Scientist: The target is an ArsR/SmtB family transcription factor from the Bacillus cereus group.
Target sequence: MKGKEKKMNTKGSNIKVAIEDLEMIRTLSHPVRMQIAVELTLHTEYHVADLMGILDLPQADVSTALKYLRGKNIVAFRQEGQRRYYRLNNEKIRKIVEILI
Starting binder: MRERFERQLAAAERAVARLEAIGAKTRQARNLLVGARFFVLVARIGLEELDMQPELEEFGRILERMAEEEERRARQ

Predicted complex (target, then binder):
């Protein structure tokens, strides 16, 4: 797909948003995915079990959200033994979360 | 279109107010508040963008439900 902007018309303004930014906004428009993004902004890395405890959510919910975020390259992980430690892999999202805290 | 925007924005603003009233003392309440604030931001800048309406409706529904549950928890 060519690099493409999409205009969002609000009354009295003409705002241009890149396709990648729209996808980011769509991705973060989910409470579990947003909560993971917040936690990974505030702390460098978490294993899945850490996030389960912090968010008080079942493993399936956390793992599904992490898989989604990983597929969008919003999070990345490093492997240490049998554990994956996830980190935020998007500086724009980090800055957005820091503004909203 | 304008009426739909107003409903979505109002729902998001209600979620923010509810979460602010219970305070951001717990990690979960803080995280939900950040999510609700993001929702308000997205609703304001994307009000004319129809291809996000299903996502915004689902996000608002989930946030409202989770905020209500967190409010009950905070009363205990």
């Amino acid at each position: 797909m060519k690099g493409k902007e999409k205009k969002m018309n609000t009354k009295g303004s003409n705002i241009k948003v890149a396709i990648e930014d729209l996808e980011m906004i769509r991705t973060l428009s989910h409470p579990v995915r947003m909560q993971i993004a917040v936690e990974l902004t505030l702390h460098t890395e978490y294993h899945v079990a850490d996030l389960m405890g912090i968010l008080d959510l079942p493993q399936a919910d956390v793992s599904t959200a992490l898989k989604y975020l990983r597929g969008k390259n919003i999070v990345a992980f490093r492997q240490e033994g049998q554990r994956r430690y996830y980190r935020l892999n998007n500086e724009k999202i980090r800055k957005i979360v820091e503004i909203l805290i | 279109m304008r009426e739909r925007f107003e409903r979505q924005l109002a729902a998001a603003e209600r979620a923010v107010a509810r979460l602010e009233a219970i305070g951001a003392k717990t990690r979960q309440a803080r995280n939900l508040l950040v999510g609700a604030r993001f929702f308000v931001l997205v609703a304001r800048i994307g009000l004319e963008e129809l291809d996000m309406q299903p996502e915004l409706e689902e996000f608002g529904r989930i946030l409202e439900r989770m905020a209500e549950e967190e409010e009950r928890r905070a009363r205990q």
Every structure and every change in binding we discuss is computed, by a model that scores predicted interfaces, and none of it has been measured. First mutant: F38L, D51E and L63V together. Phe38, on the binder's helix 2, sits against the target's Ile25, Leu28, Met34, Ile96 and Leu100. Asp51, in a loop, forms salt bridges with the target's Lys6 and Arg26, and Leu63 on helix 3 has no steady contact. Is this set predicted to be harmful or helpful?

Colleague: Neither, apparently; the prediction is level, and the starting design stays the incumbent. Leu38 keeps only Leu28 and Leu100, and Glu51 loses both salt bridges. Those losses should cost something, so the contacts don't explain the tie.

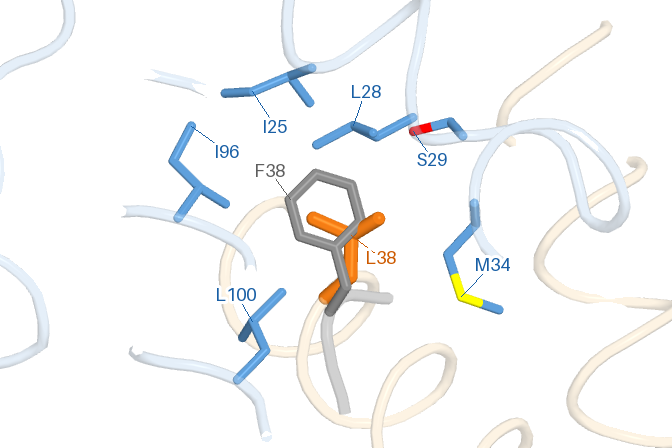
F38L with the target's Ile25, Leu28, Ser29, Met34, Ile96 and Leu100; the old side chain is gray, the new one orange and the target's residues blue. These views use one predicted model apiece and draw its polar contacts as dashes; the text counts only contacts that most of the models share.

Scientist: My supervisor wants this one checked: is the I62E mutant a better binder than the incumbent, as far as the model can tell? Ile62 is on helix 3 and rests on the target's Pro31.

Colleague: No, they're predicted to be on par, so the incumbent stays. Glu62 still lies against Pro31. Perhaps the site is open enough for a charged side chain to keep its end in water while its carbon chain covers the proline.

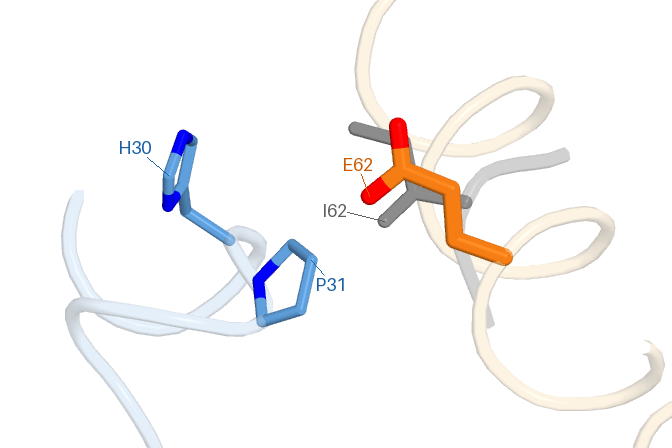
I62E with the target's His30 and Pro31.

Scientist: Would N31S leave the binder holding the target any differently? Asn31, on helix 2, packs against the target's Gln35 and Val38 and hydrogen-bonds to its Glu39.

Colleague: Yes, more weakly, by prediction, so the incumbent is unchanged. The model finds no pose it trusts for Ser31. Serine is polar too, but shorter, so it probably can't replace both the packing and the hydrogen bond.

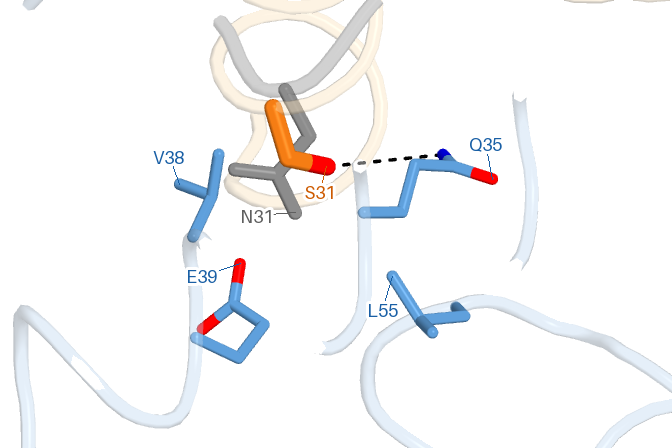
N31S with the target's Gln35, Val38, Glu39 and Leu55.

Scientist: I'm curious whether E55D leaves the target bound more firmly than the incumbent does. Glu55, on helix 3, packs along the target's Arg26 and forms a salt bridge with it.

Colleague: No, less firmly, the model expects, and the incumbent stays. The replacement keeps the negative charge, yet no reliable pose emerges. Aspartate is one carbon shorter, which may leave its charge too far from Arg26.

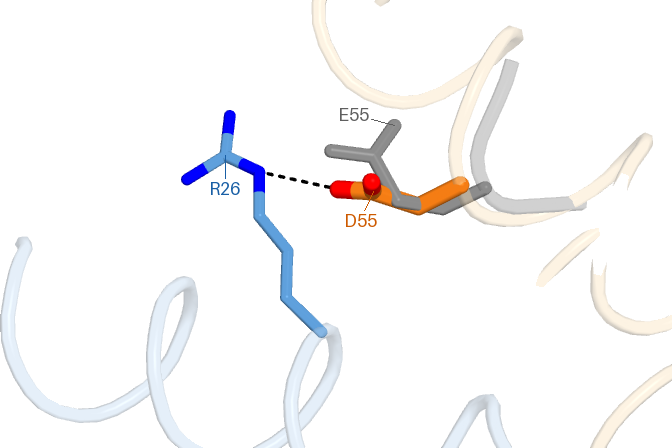
E55D with the target's Arg26.

Scientist: Back to Phe38, with its five hydrophobic neighbors on the target. Would F38V, on its own this time, be a gain or a loss for predicted binding?

Colleague: A loss, and a large one; the incumbent holds. The model can't place Val38 with confidence. Valine is hydrophobic but much smaller than phenylalanine, so it likely leaves part of that greasy pocket unfilled.

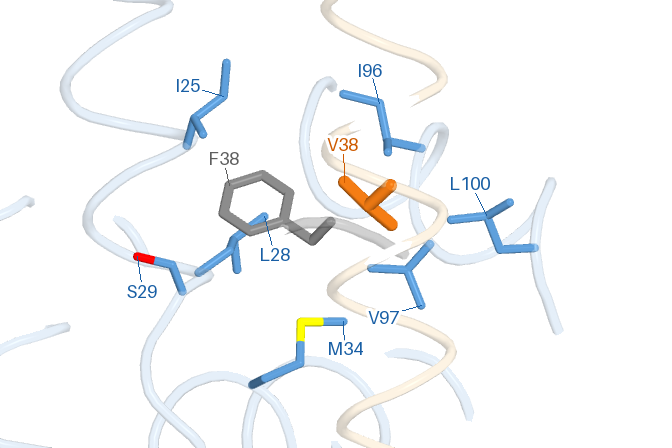
F38V with the target's Ile25, Leu28, Ser29, Met34, Ile96, Val97 and Leu100.

Scientist: Next, V34A, I45S and I62E in one mutant. On helix 2, Val34 packs on the target's Val38, Leu100 and Ile101, while Ile45 has no steady target contact. Ile62 is the helix 3 residue on Pro31. Harmful or helpful, by the model?

Colleague: Helpful, apparently, by a plain margin, and this mutant becomes the incumbent. Ala34 only grazes Met34, Val38, Leu100 and Ile101, Ser45 still has no steady contact, and Glu62 stays on Pro31. Nothing at the interface accounts for the gain, and the set doesn't show which replacement brings it.

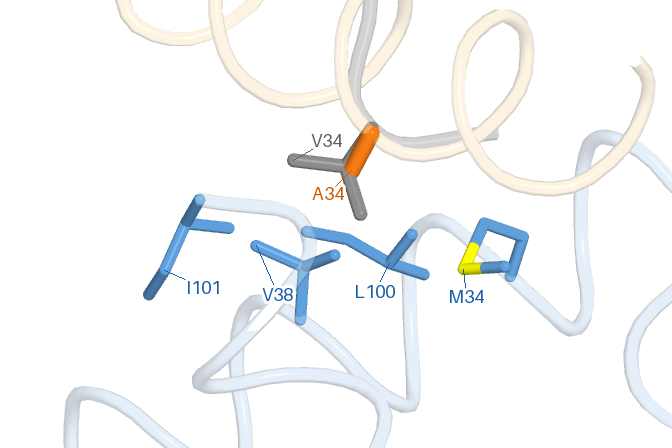
V34A with the target's Met34, Val38, Leu100 and Ile101.

Scientist: Another one to check for my supervisor: is R30K predicted to be a better binder than the new incumbent? Arg30, on helix 2, has a salt bridge with the target's Glu39 and packs on its Leu42.

Colleague: No, it's the poorer binder in the predictions, and the incumbent stays. Lys30 has no steady contact with the target. The positive charge survives, but lysine lacks arginine's broad, flat head group, which may be what lets Arg30 serve both neighbors.

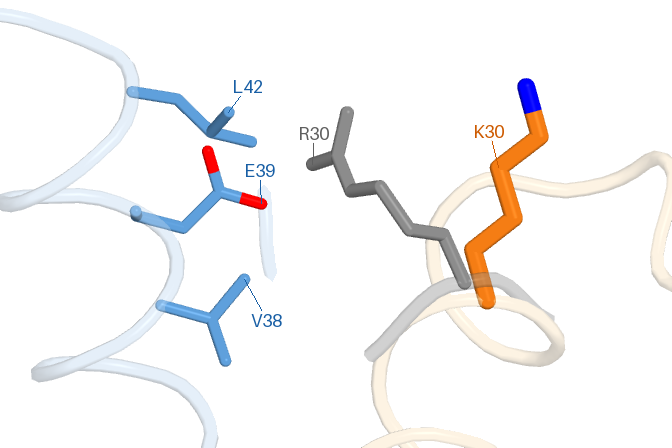
R30K with the target's Val38, Glu39 and Leu42.

Scientist: Position 34 is alanine in the incumbent, just grazing the target's Met34, Val38, Leu100 and Ile101. Would A34V, which puts valine back, change how strongly the target is held?

Colleague: Yes, more strongly, the model predicts, and by a plain step, so this is the new incumbent. Val34 packs on Val38, Leu100 and Ile101 again, and the binder's Arg37 adds a hydrogen bond to the backbone of Ile101. Valine's extra bulk probably fills this hydrophobic spot better.

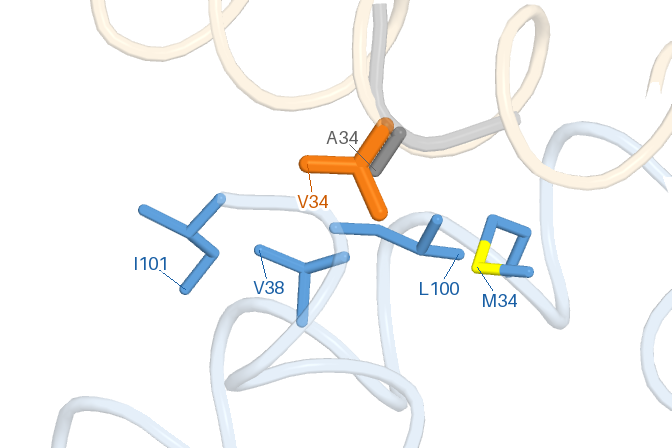
A34V with the target's Met34, Val38, Leu100 and Ile101.

Scientist: Arg37, also on helix 2, hydrogen-bonds to the backbone of the target's Leu100 and Ile101 and packs on Leu100. Does R37F leave the target bound more firmly, in the model's view?

Colleague: No, far less firmly, so the incumbent stays. No dependable pose comes out. Phenylalanine could suit a leucine, but its side chain can't make hydrogen bonds, so those links to the backbone would be lost.

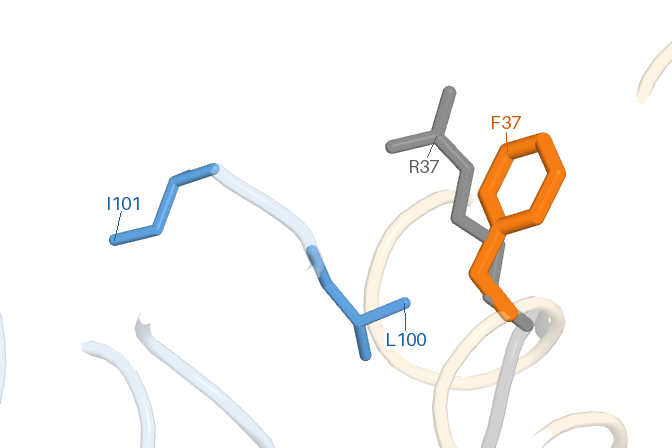
R37F with the target's Leu100 and Ile101.

Scientist: Now two loop replacements, G46A and E49Q. Neither Gly46 nor Glu49 has a steady contact with the target. Would the pair be a gain or a loss for predicted binding?

Colleague: A loss, and a large one, leaving the incumbent in place. The whole pose shifts, with Ala46 just reaching the target's Leu22 and Gln49 its Ala18. Two faint new contacts don't explain so big a drop, and the pair can't be separated.

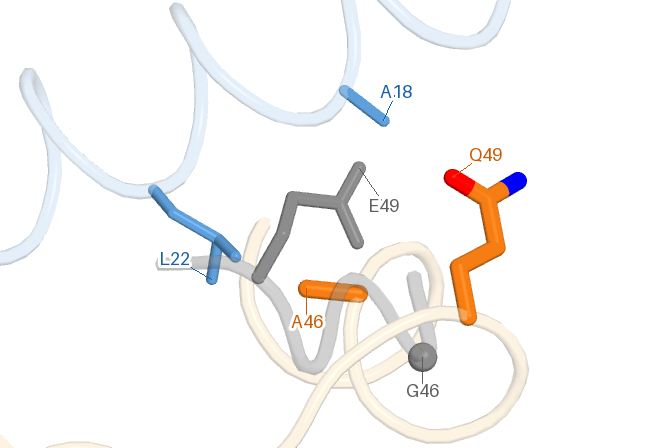
E49Q and G46A with the target's Ala18 and Leu22, the old binder laid onto the new pose.

Scientist: E49I, F59N and M66Q come next. Glu49 is that same loop residue without a steady contact. On helix 3, Phe59 packs on the target's Ser29, His30 and Pro31, and Met66 lightly meets Pro31 and Gln35. Harmful or helpful, going by the model?

Colleague: Harmful, apparently, and severely so; the incumbent is kept. None of the three new side chains gets a trustworthy position. Losing Phe59's large aromatic surface is a likely contributor, since asparagine is small and polar, but the set doesn't isolate it.

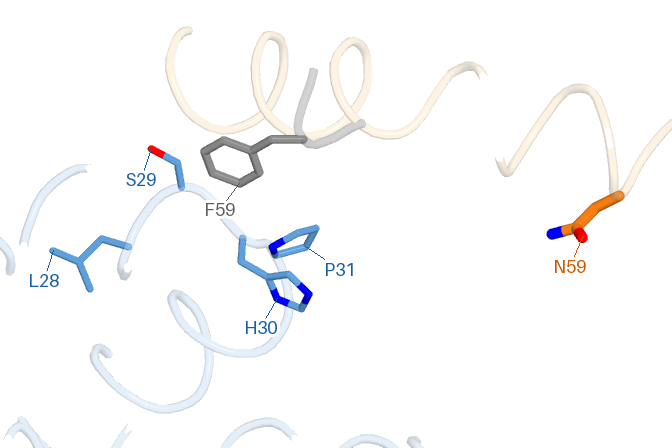
F59N with the target's Leu28, Ser29, His30 and Pro31, the mutant laid onto the earlier design's pose.

Scientist: Would F39L make a better binder than the incumbent, by prediction? Phe39 is on helix 2 but has no steady contact with the target.

Colleague: Yes, it's the better binder in the predictions, by a plain margin, and it becomes the incumbent. Leu39 doesn't touch the target either, so the contacts can't say why. An effect within the binder itself is possible, but that's a guess.

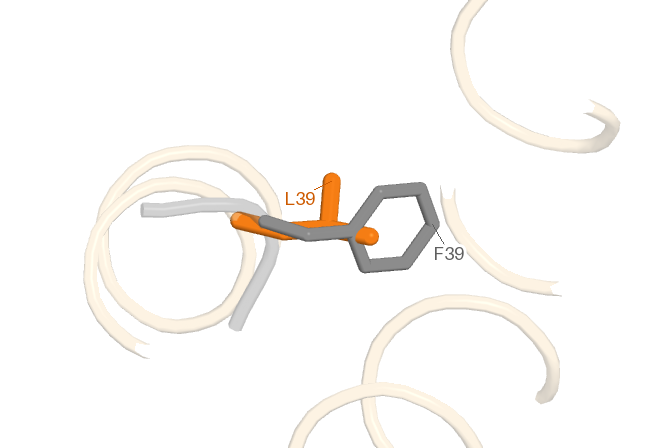
F39L, with no target residue close enough to be drawn.

Scientist: Three on helix 2 together: V34W, F38M and V42I. Val34 covers the target's Val38, Leu100 and Ile101, Phe38 fills its five-residue pocket, and Val42 packs on Ile25. Would this mutant be predicted to bind any differently?

Colleague: Yes, much more weakly, so the incumbent stays. Trp34 actually gathers more contacts, including a hydrogen bond to the backbone of Val97, and Ile42 keeps Ile25. But Met38 retains only Leu28, and Arg37 loses its hold on Leu100. Perhaps the bulky tryptophan crowds its neighbors, though the three aren't separated.

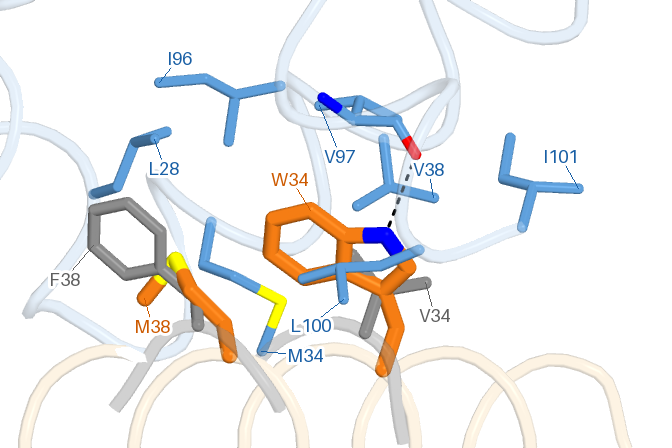
V34W and F38M with the target's Leu28, Met34, Val38, Ile96, Val97, Leu100 and Ile101.

Scientist: Arg37 again, with its hydrogen bonds to the backbone of Leu100 and Ile101. Does R37H hold the target more firmly, according to the model?

Colleague: No, far less firmly, and the incumbent is unchanged. His37 merely brushes Leu100. The binder's Arg73 gains a salt bridge with the target's Asp56, but that doesn't make up the difference. Histidine is shorter than arginine and probably can't reach the same backbone.

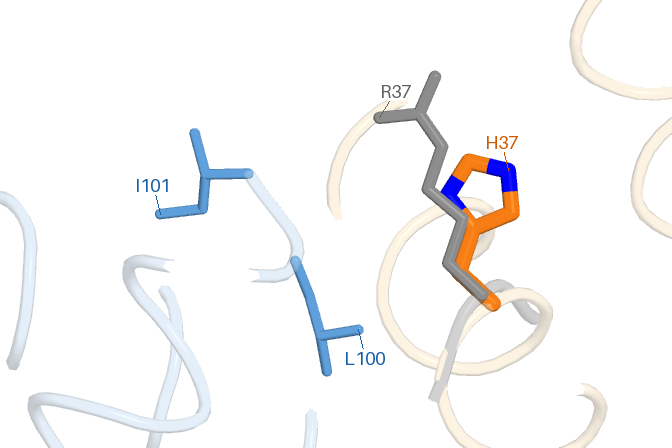
R37H with the target's Leu100 and Ile101.

Scientist: In the loop, L47Q with E48T. Leu47 packs on the target's Met8 and Val17, and Glu48 has no steady contact. A gain or a loss, by prediction?

Colleague: A gain, a plain one, and this mutant is the new incumbent. The pose shifts: Gln47 barely meets Leu22 and Thr48 touches nothing steadily, while on helix 2 Arg27 gains a hydrogen bond to Tyr46, Gln28 packs on Leu55 and Leu32 on Pro31. Those new helix 2 contacts may outweigh what the loop gives up, but credit can't be split between the two replacements.

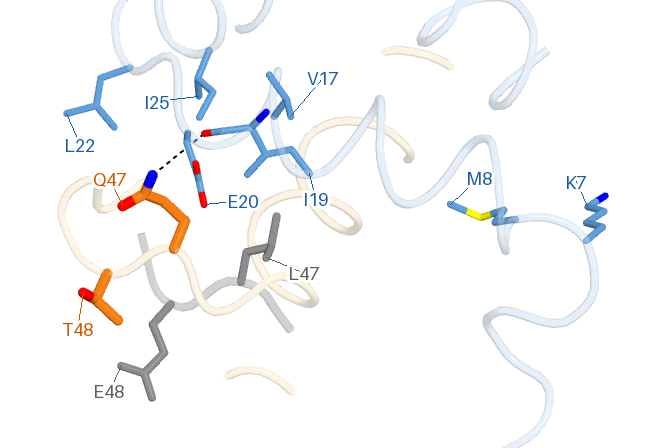
L47Q and E48T with the target's Lys7, Met8, Val17, Ile19, Glu20, Leu22 and Ile25.

Scientist: And L32A with R37K, both on helix 2? Leu32 packs on the target's Pro31 and Gln35, and Arg37 hydrogen-bonds to the backbone of Leu100 and packs on it. Harmful or helpful in the model?

Colleague: Harmful, apparently, by a wide margin, so the incumbent stays. Ala32 has no steady contact, Lys37 only skims Leu100, and the pose moves. Glu55 regains its salt bridge with Arg26, which isn't enough. Both new side chains offer less to pack with, but their shares can't be told apart.

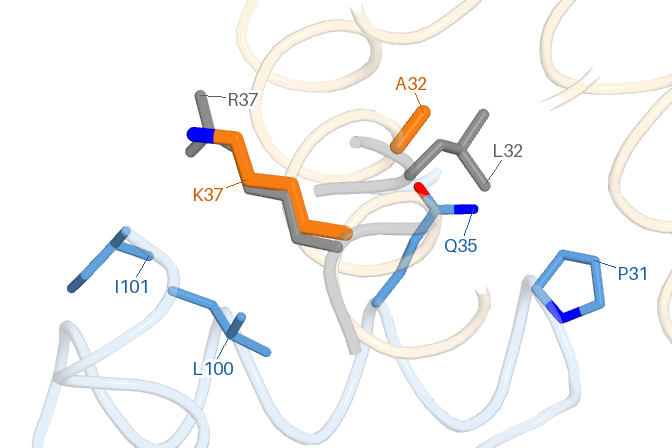
R37K and L32A with the target's Pro31, Gln35, Leu100 and Ile101.

Scientist: So which design ends up the overall best?

Colleague: The L47Q and E48T mutant, which also carries I45S, I62E and F39L. It's predicted to bind far better than the starting design, with a confident interface.
Final binder: MRERFERQLAAAERAVARLEAIGAKTRQARNLLVGARFLVLVARSGQTELDMQPELEEFGRELERMAEEEERRARQ

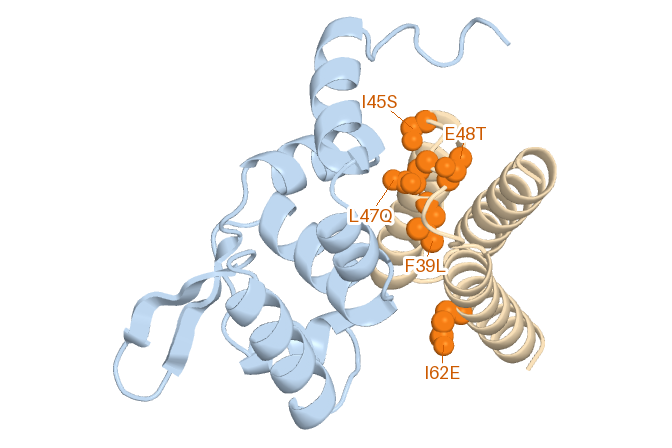
The whole final complex, with the target pale blue, the binder pale orange and the side chains that differ from the start shown as orange spheres.

Scientist: What does this target want from a binder, then?

Colleague: The predictions favor a helix 2 that is greasy in the middle and polar in specific places. Position 38 wants a large hydrophobic side chain, ideally phenylalanine: valine alone fails badly, and leucine passes only in a set that ties. Position 34 suits valine; alanine is weaker, and tryptophan appears only in a set that does badly.

Arginine is favored at 37, to reach the backbone at the target's end. Phenylalanine and histidine each fail there, and lysine fails alongside L32A. Near the target's Glu39, keep Asn31 and Arg30, since serine and lysine are poorer substitutes even though they are polar or charged too.

On helix 3, keep Glu55 rather than aspartate, and probably Phe59 over Ser29, His30 and Pro31. Position 62 accepts isoleucine or glutamate.

Be careful away from the contacts as well. F39L helps without touching the target, and the loop can go either way: G46A with E49Q is predicted to hurt, L47Q with E48T to help. Avoid trimming side chains that fill a pocket, and don't assume that matching charge alone, or adding contacts, will improve binding.